# Side-chain swaps in a minibinder against a DUF2383 domain-containing protein

The target is a DUF2383 domain-containing protein from Pseudomonadota.

Target sequence: MHTDNDRAVKVLNSLIETTMDSAHGYRSAAEGADNPEFKAMFSDRAGKREALCRRLQQEVRTFGGEPEDDQSLLGRIHNKFAEIRGEVMGRDDKGVIDEVERGEDVIKAKFEKAAQDADLPEPARQLVTAAYAEVKADHDTISQLKHRMH

Starting minibinder: SPEEAEKQRLIKEAEEAIAELKRLYRIMPDKHIRQALAAAQELLELIKNSPAEPDPGKDIRGTLDEGINLVAILREMVRKAQ

All structures and binding outcomes here come from computation, and none has been measured.

## Helix 3 and the loop leading into it

The first mutant, E66Y in the binder's helix 3, improves predicted binding. The glutamate makes a salt bridge with target R102, a hydrogen bond to H78 and a backbone hydrogen bond with R85. Tyrosine gives these up to lie against target H78, F81, A82, R85 and E99. Nearby, binder T63 gains a hydrogen bond to target H78, while binder N69 loses one to target R85. A broad ring covering this patch seems to be worth more than the polar links it replaces. This mutant becomes the running best.

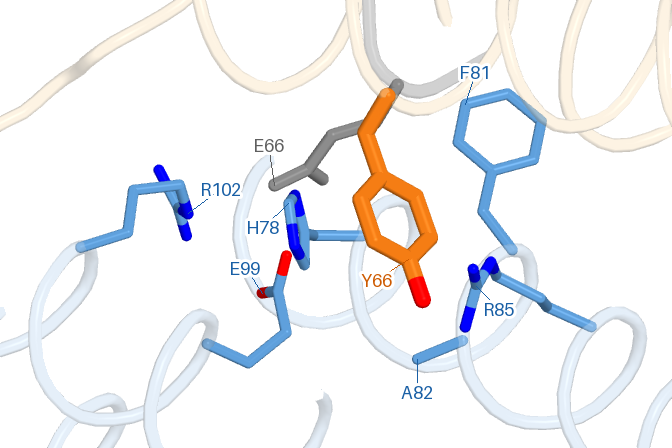
E66Y, with the old side chain in gray, the new one in orange and target residues, including H78, F81, R85 and R102, in blue. These views use one predicted model apiece and draw its polar contacts as dashes; the description keeps to bonds found in a majority of the models.

Y66N gives a predicted loss. Asparagine hydrogen-bonds to target E99 but is too small to reproduce the ring's contact with H78, F81, A82 and R85. The new bond apparently cannot pay for the uncovered surface, so tyrosine stays.

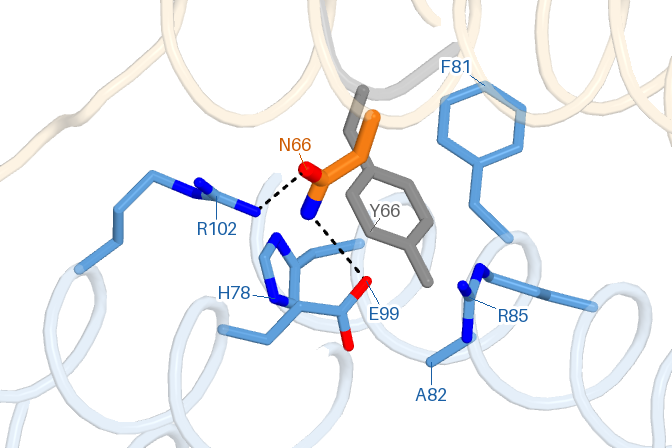
Y66N beside target H78, F81, A82, R85, E99 and R102.

With D55E, in the binder's loop before helix 3, predicted binding is reduced. Aspartate forms a salt bridge with target K110, whereas glutamate, despite its identical charge, finds no lasting partner. The binder's K58 and D59 also lose their salt bridges to target E17 and R102. The loop probably depends on the exact reach of the shorter acid.

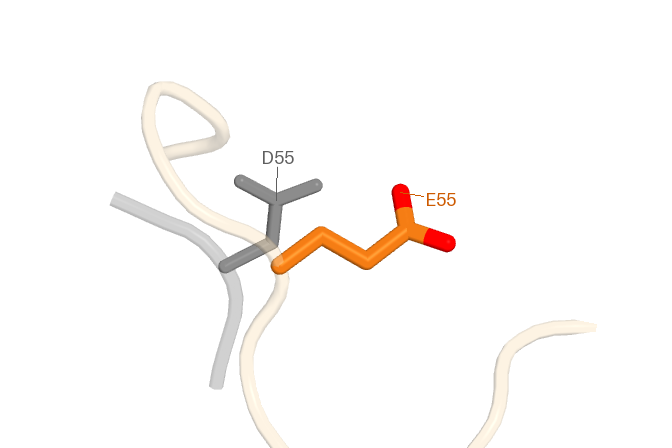
D55E, with the old binder overlaid on the new pose and no target residue near enough to draw.

Back on helix 3, Y66T reduces predicted binding. Of the target residues that tyrosine covers, threonine reaches only H78, and the binder's D59 loses its salt bridge to target R102. Threonine is short and branches close to the backbone, which likely makes it a poor substitute for a ring in a helix.

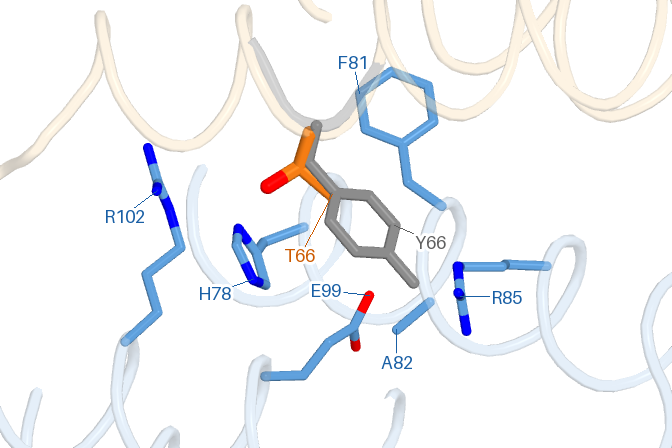
Y66T among target H78, F81, A82, R85, E99 and R102.

The loop swap D59K is a predicted loss. In the running best, D59 pairs with target R102 and rests against V106. Lysine does neither and only grazes target L74. Reversing the charge next to an arginine plausibly turns attraction into repulsion, and a new salt bridge between binder E42 and target K80 does not rescue the mutant.

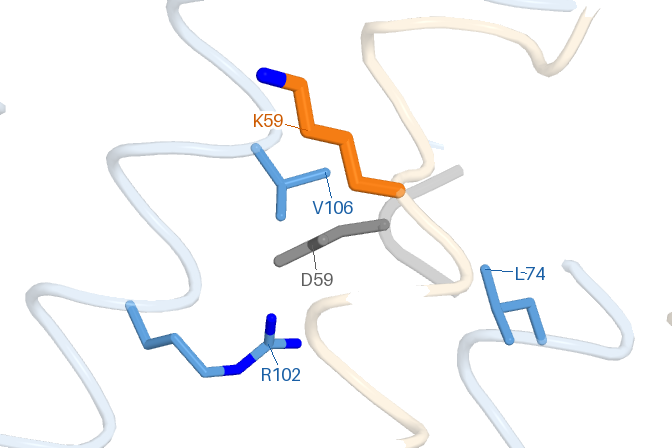
D59K with target L74, R102 and V106.

Predicted binding drops with P54K. This loop proline only brushes target K113, and lysine makes no consistent contact. The larger changes are next door: binder D55 loses target K110, which pairs with binder D59 instead, and binder P56 leaves target A109 and K113. P54 may matter mainly because its rigidity holds those neighbors in place.

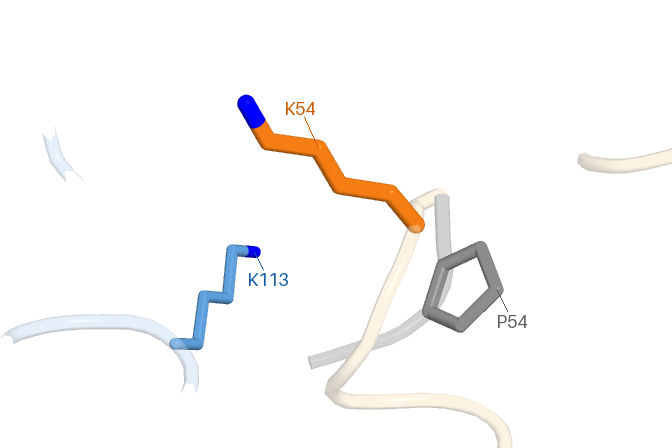
P54K near target K113.

Y66P brings a large predicted loss. The model cannot place this mutant on the target with confidence, so there are no new contacts to interpret. Proline removes the aromatic surface and lacks the backbone NH that a helix needs, so it may also distort helix 3.

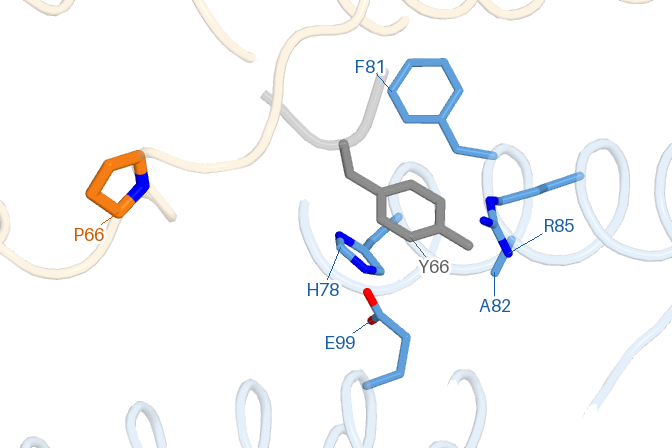
Y66P overlaid on the earlier design's pose, with target H78, F81, A82, R85 and E99.

For G57D in the loop, predicted binding is reduced. Glycine sits lightly against target T18, V106 and K110. The mutant gains a backbone hydrogen bond with K110, but the binder loses its salt bridges from D55 to target K110 and from D59 to target R102. Glycine may allow a backbone shape or a close approach that aspartate cannot match.

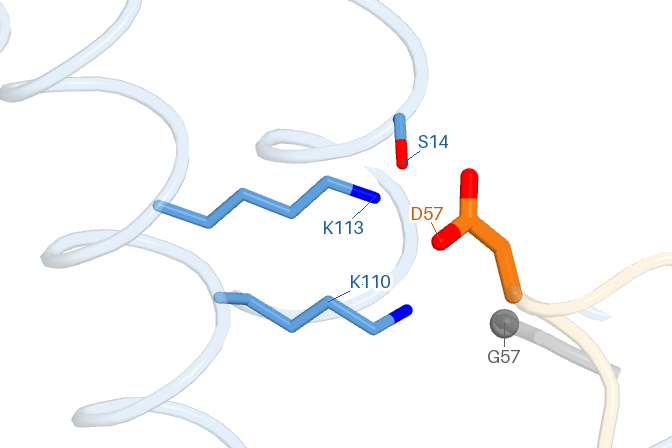
G57D, with the old binder overlaid on the new pose, near target S14, K110 and K113.

D55L also comes out as a predicted loss. Leucine is close to aspartate in shape but cannot form the salt bridge to target K110, and it settles against nothing else. Binder P56 also slips off target A109. Taken with D55E, this suggests that the position needs both the negative charge and the short side chain.

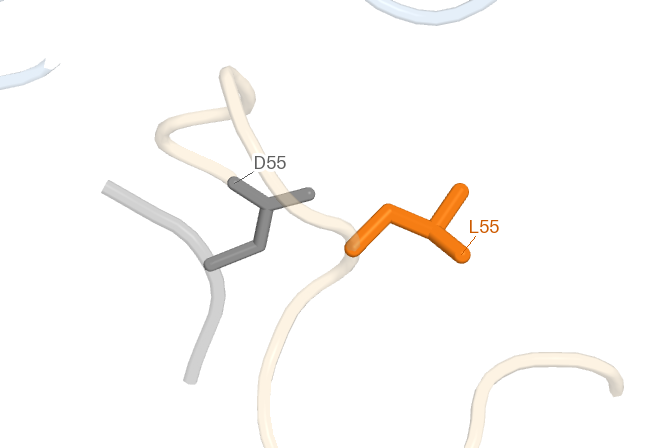
D55L, with the old binder overlaid on the new pose and no target residue within drawing range.

## Helix 2, the loop and the face of helix 3

A39K, in the binder's helix 2, sharply reduces predicted binding. Alanine fits against target K80 and F81, while the lysine mutant yields no trustworthy model of the complex. A long, positive side chain would presumably crowd this spot and bring like charges together at K80.

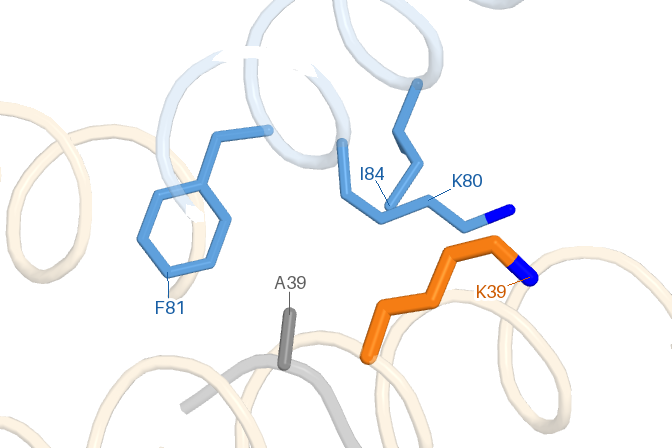
A39K overlaid on the earlier design's pose, with target K80, F81 and I84.

In the loop, K58L produces a predicted loss. Lysine forms a salt bridge with target E17, and leucine instead leans on target L74. Pairing two leucines is chemically reasonable, but here the trade does not pay, and K58 stays.

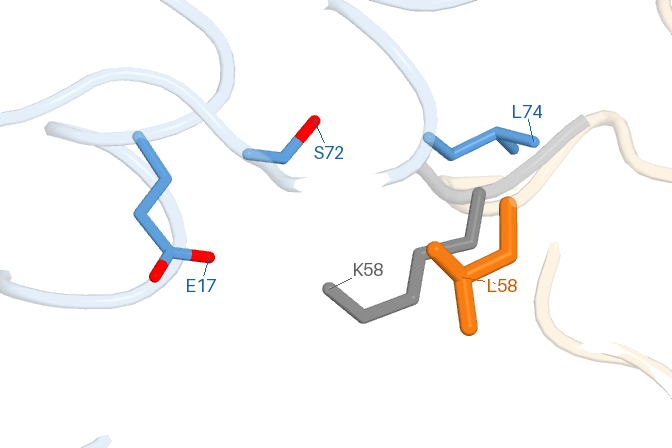
K58L with target E17, S72 and L74.

Predicted binding is reduced by Y66Q. Glutamine hydrogen-bonds to target H78, while binder T63 loses its own bond to that histidine. Binder N69 regains its hydrogen bond to target R85, but the ring's broad contact is gone. As with asparagine and threonine, a polar group seems unable to replace it.

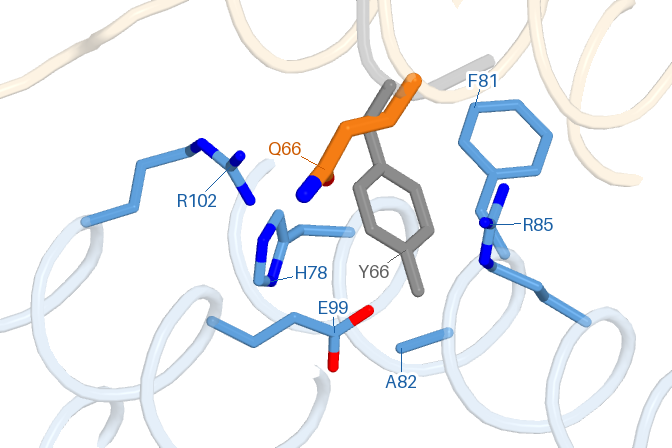
Y66Q facing target H78, F81, A82, R85, E99 and R102.

L70D, one turn further along helix 3, causes a large predicted loss. Leucine nestles against target F81, I84 and R85. Aspartate still touches F81 and hydrogen-bonds to target H78, but loses I84 and R85, and binder H32 also comes away from target I84. The likely cost is stripping water from a charged group in a largely nonpolar part of the interface.

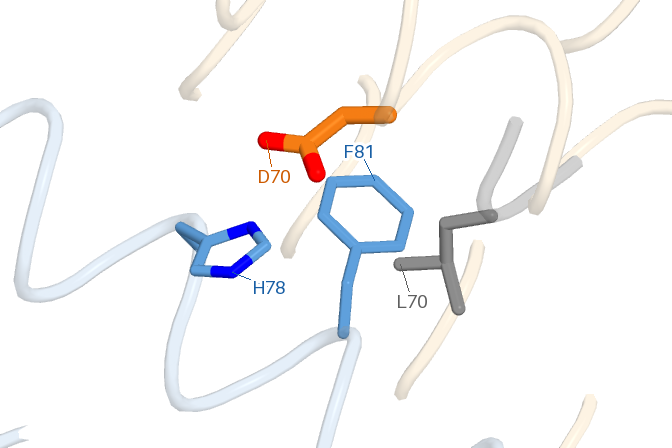
L70D, with the old binder overlaid on the new pose, beside target H78 and F81.

K58N leaves predicted binding essentially unchanged, so the running best keeps its lysine. Asparagine drops the salt bridge to target E17 and only skims L74 and K110, while binder D55 gains a salt bridge to target K113. Losing the E17 bridge therefore cannot by itself explain the K58L result. Perhaps this loop position accepts polar residues more readily, or the new bridge compensates.

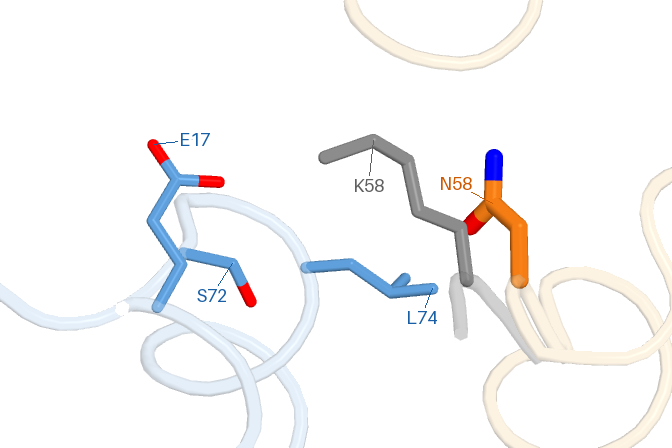
K58N with target E17, S72 and L74.

With A39G, predicted binding is about the same, and the swap is not kept. Glycine has only faint contact with target I77, K80 and F81, and binder E42 picks up a salt bridge to target K80. Set beside A39K, this suggests that staying small matters more here than alanine's methyl group does.

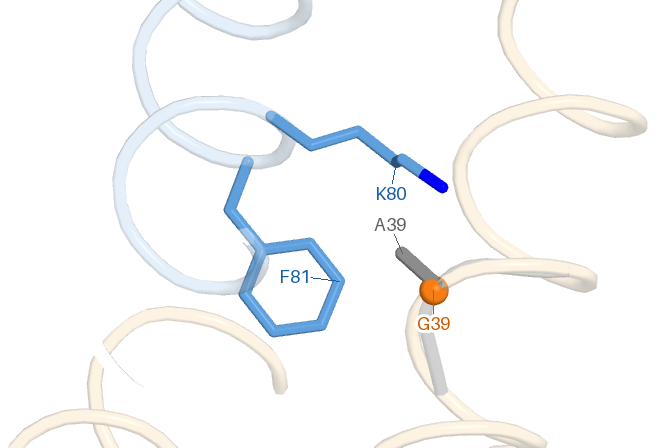
A39G next to target K80 and F81.

Y66F delivers a predicted gain and becomes the running best. Phenylalanine meets the same target residues as tyrosine: H78, F81, A82, R85 and E99. The contacts therefore do not explain the difference. One possibility is that tyrosine's hydroxyl, which has no hydrogen bond to the target, is costly to take out of water.

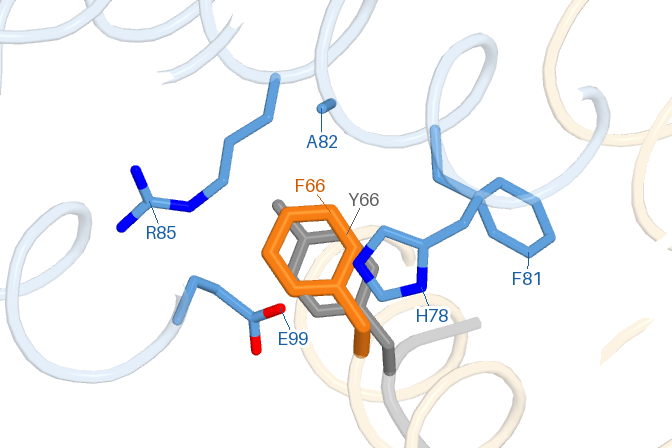
Y66F against target H78, F81, A82, R85 and E99.

## Helix 2 and the loop leading into it

Predicted binding is effectively unchanged by P29N, in the loop before helix 2. Neither proline nor asparagine keeps up any contact with the target, which probably explains the indifference. The running best retains P29.

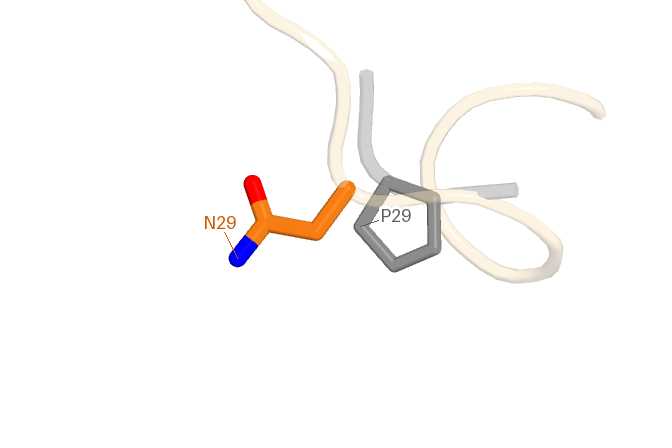
P29N, with no target residue close enough to show.

L43Y, in helix 2, improves predicted binding and is kept. Leucine touches target I77 and F81, while tyrosine keeps I77 and trades F81 for L74. Binder L46 also gains contact with target I77. The larger ring appears to help helix 2 fit the nonpolar patch formed by L74 and I77.

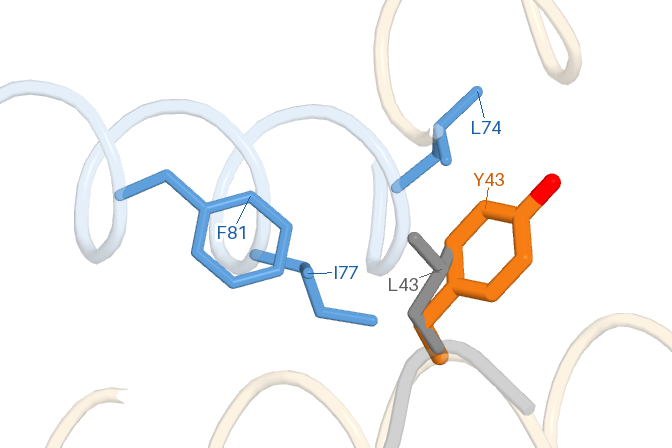
L43Y with target L74, I77 and F81.

## The complex as a whole

The best design overall differs from the start by E66F and L43Y. Its predicted binding is greatly improved, and its interface is modelled with confidence.

Final sequence: SPEEAEKQRLIKEAEEAIAELKRLYRIMPDKHIRQALAAAQEYLELIKNSPAEPDPGKDIRGTLDFGINLVAILREMVRKAQ

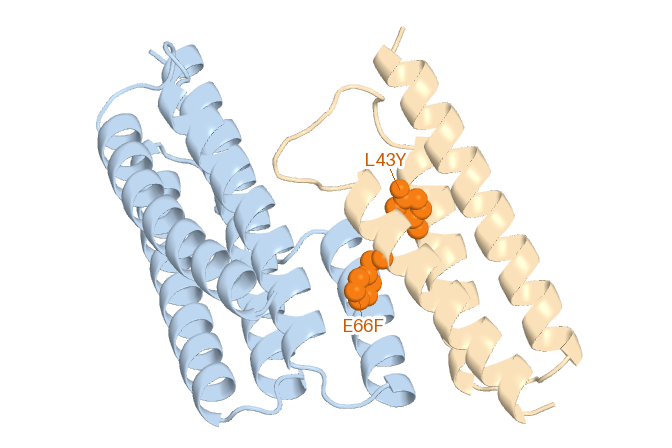
The whole final complex, with the target in pale blue, the binder in pale orange and the side chains that differ from the start as orange spheres.

## What this target wants from a binder

The predictions favor nonpolar coverage of the target's helical surface from L73 to M89. Binder position 66 does best with an aromatic ring over target H78, F81, A82 and R85, with phenylalanine ahead of tyrosine. Position 43 favors tyrosine over leucine, position 70 favors leucine over aspartate, and position 39 should stay small. Binder H32, E42, L46, I60, T63, I73 and M77 complete this face, though none is tested by a swap.

In the loop, the predictions favor aspartates at binder positions 55 and 59, facing target K110 and R102, with P54 and G57 probably preserving the shape that presents them. Position 58 accepts lysine or asparagine, but fares worse with leucine.

The largest predicted losses come from proline at binder position 66, lysine at 39 and aspartate at 70. The predictions also argue against replacing the ring at 66 with a polar side chain, lengthening or removing the acid at 55, and reversing the charge at 59.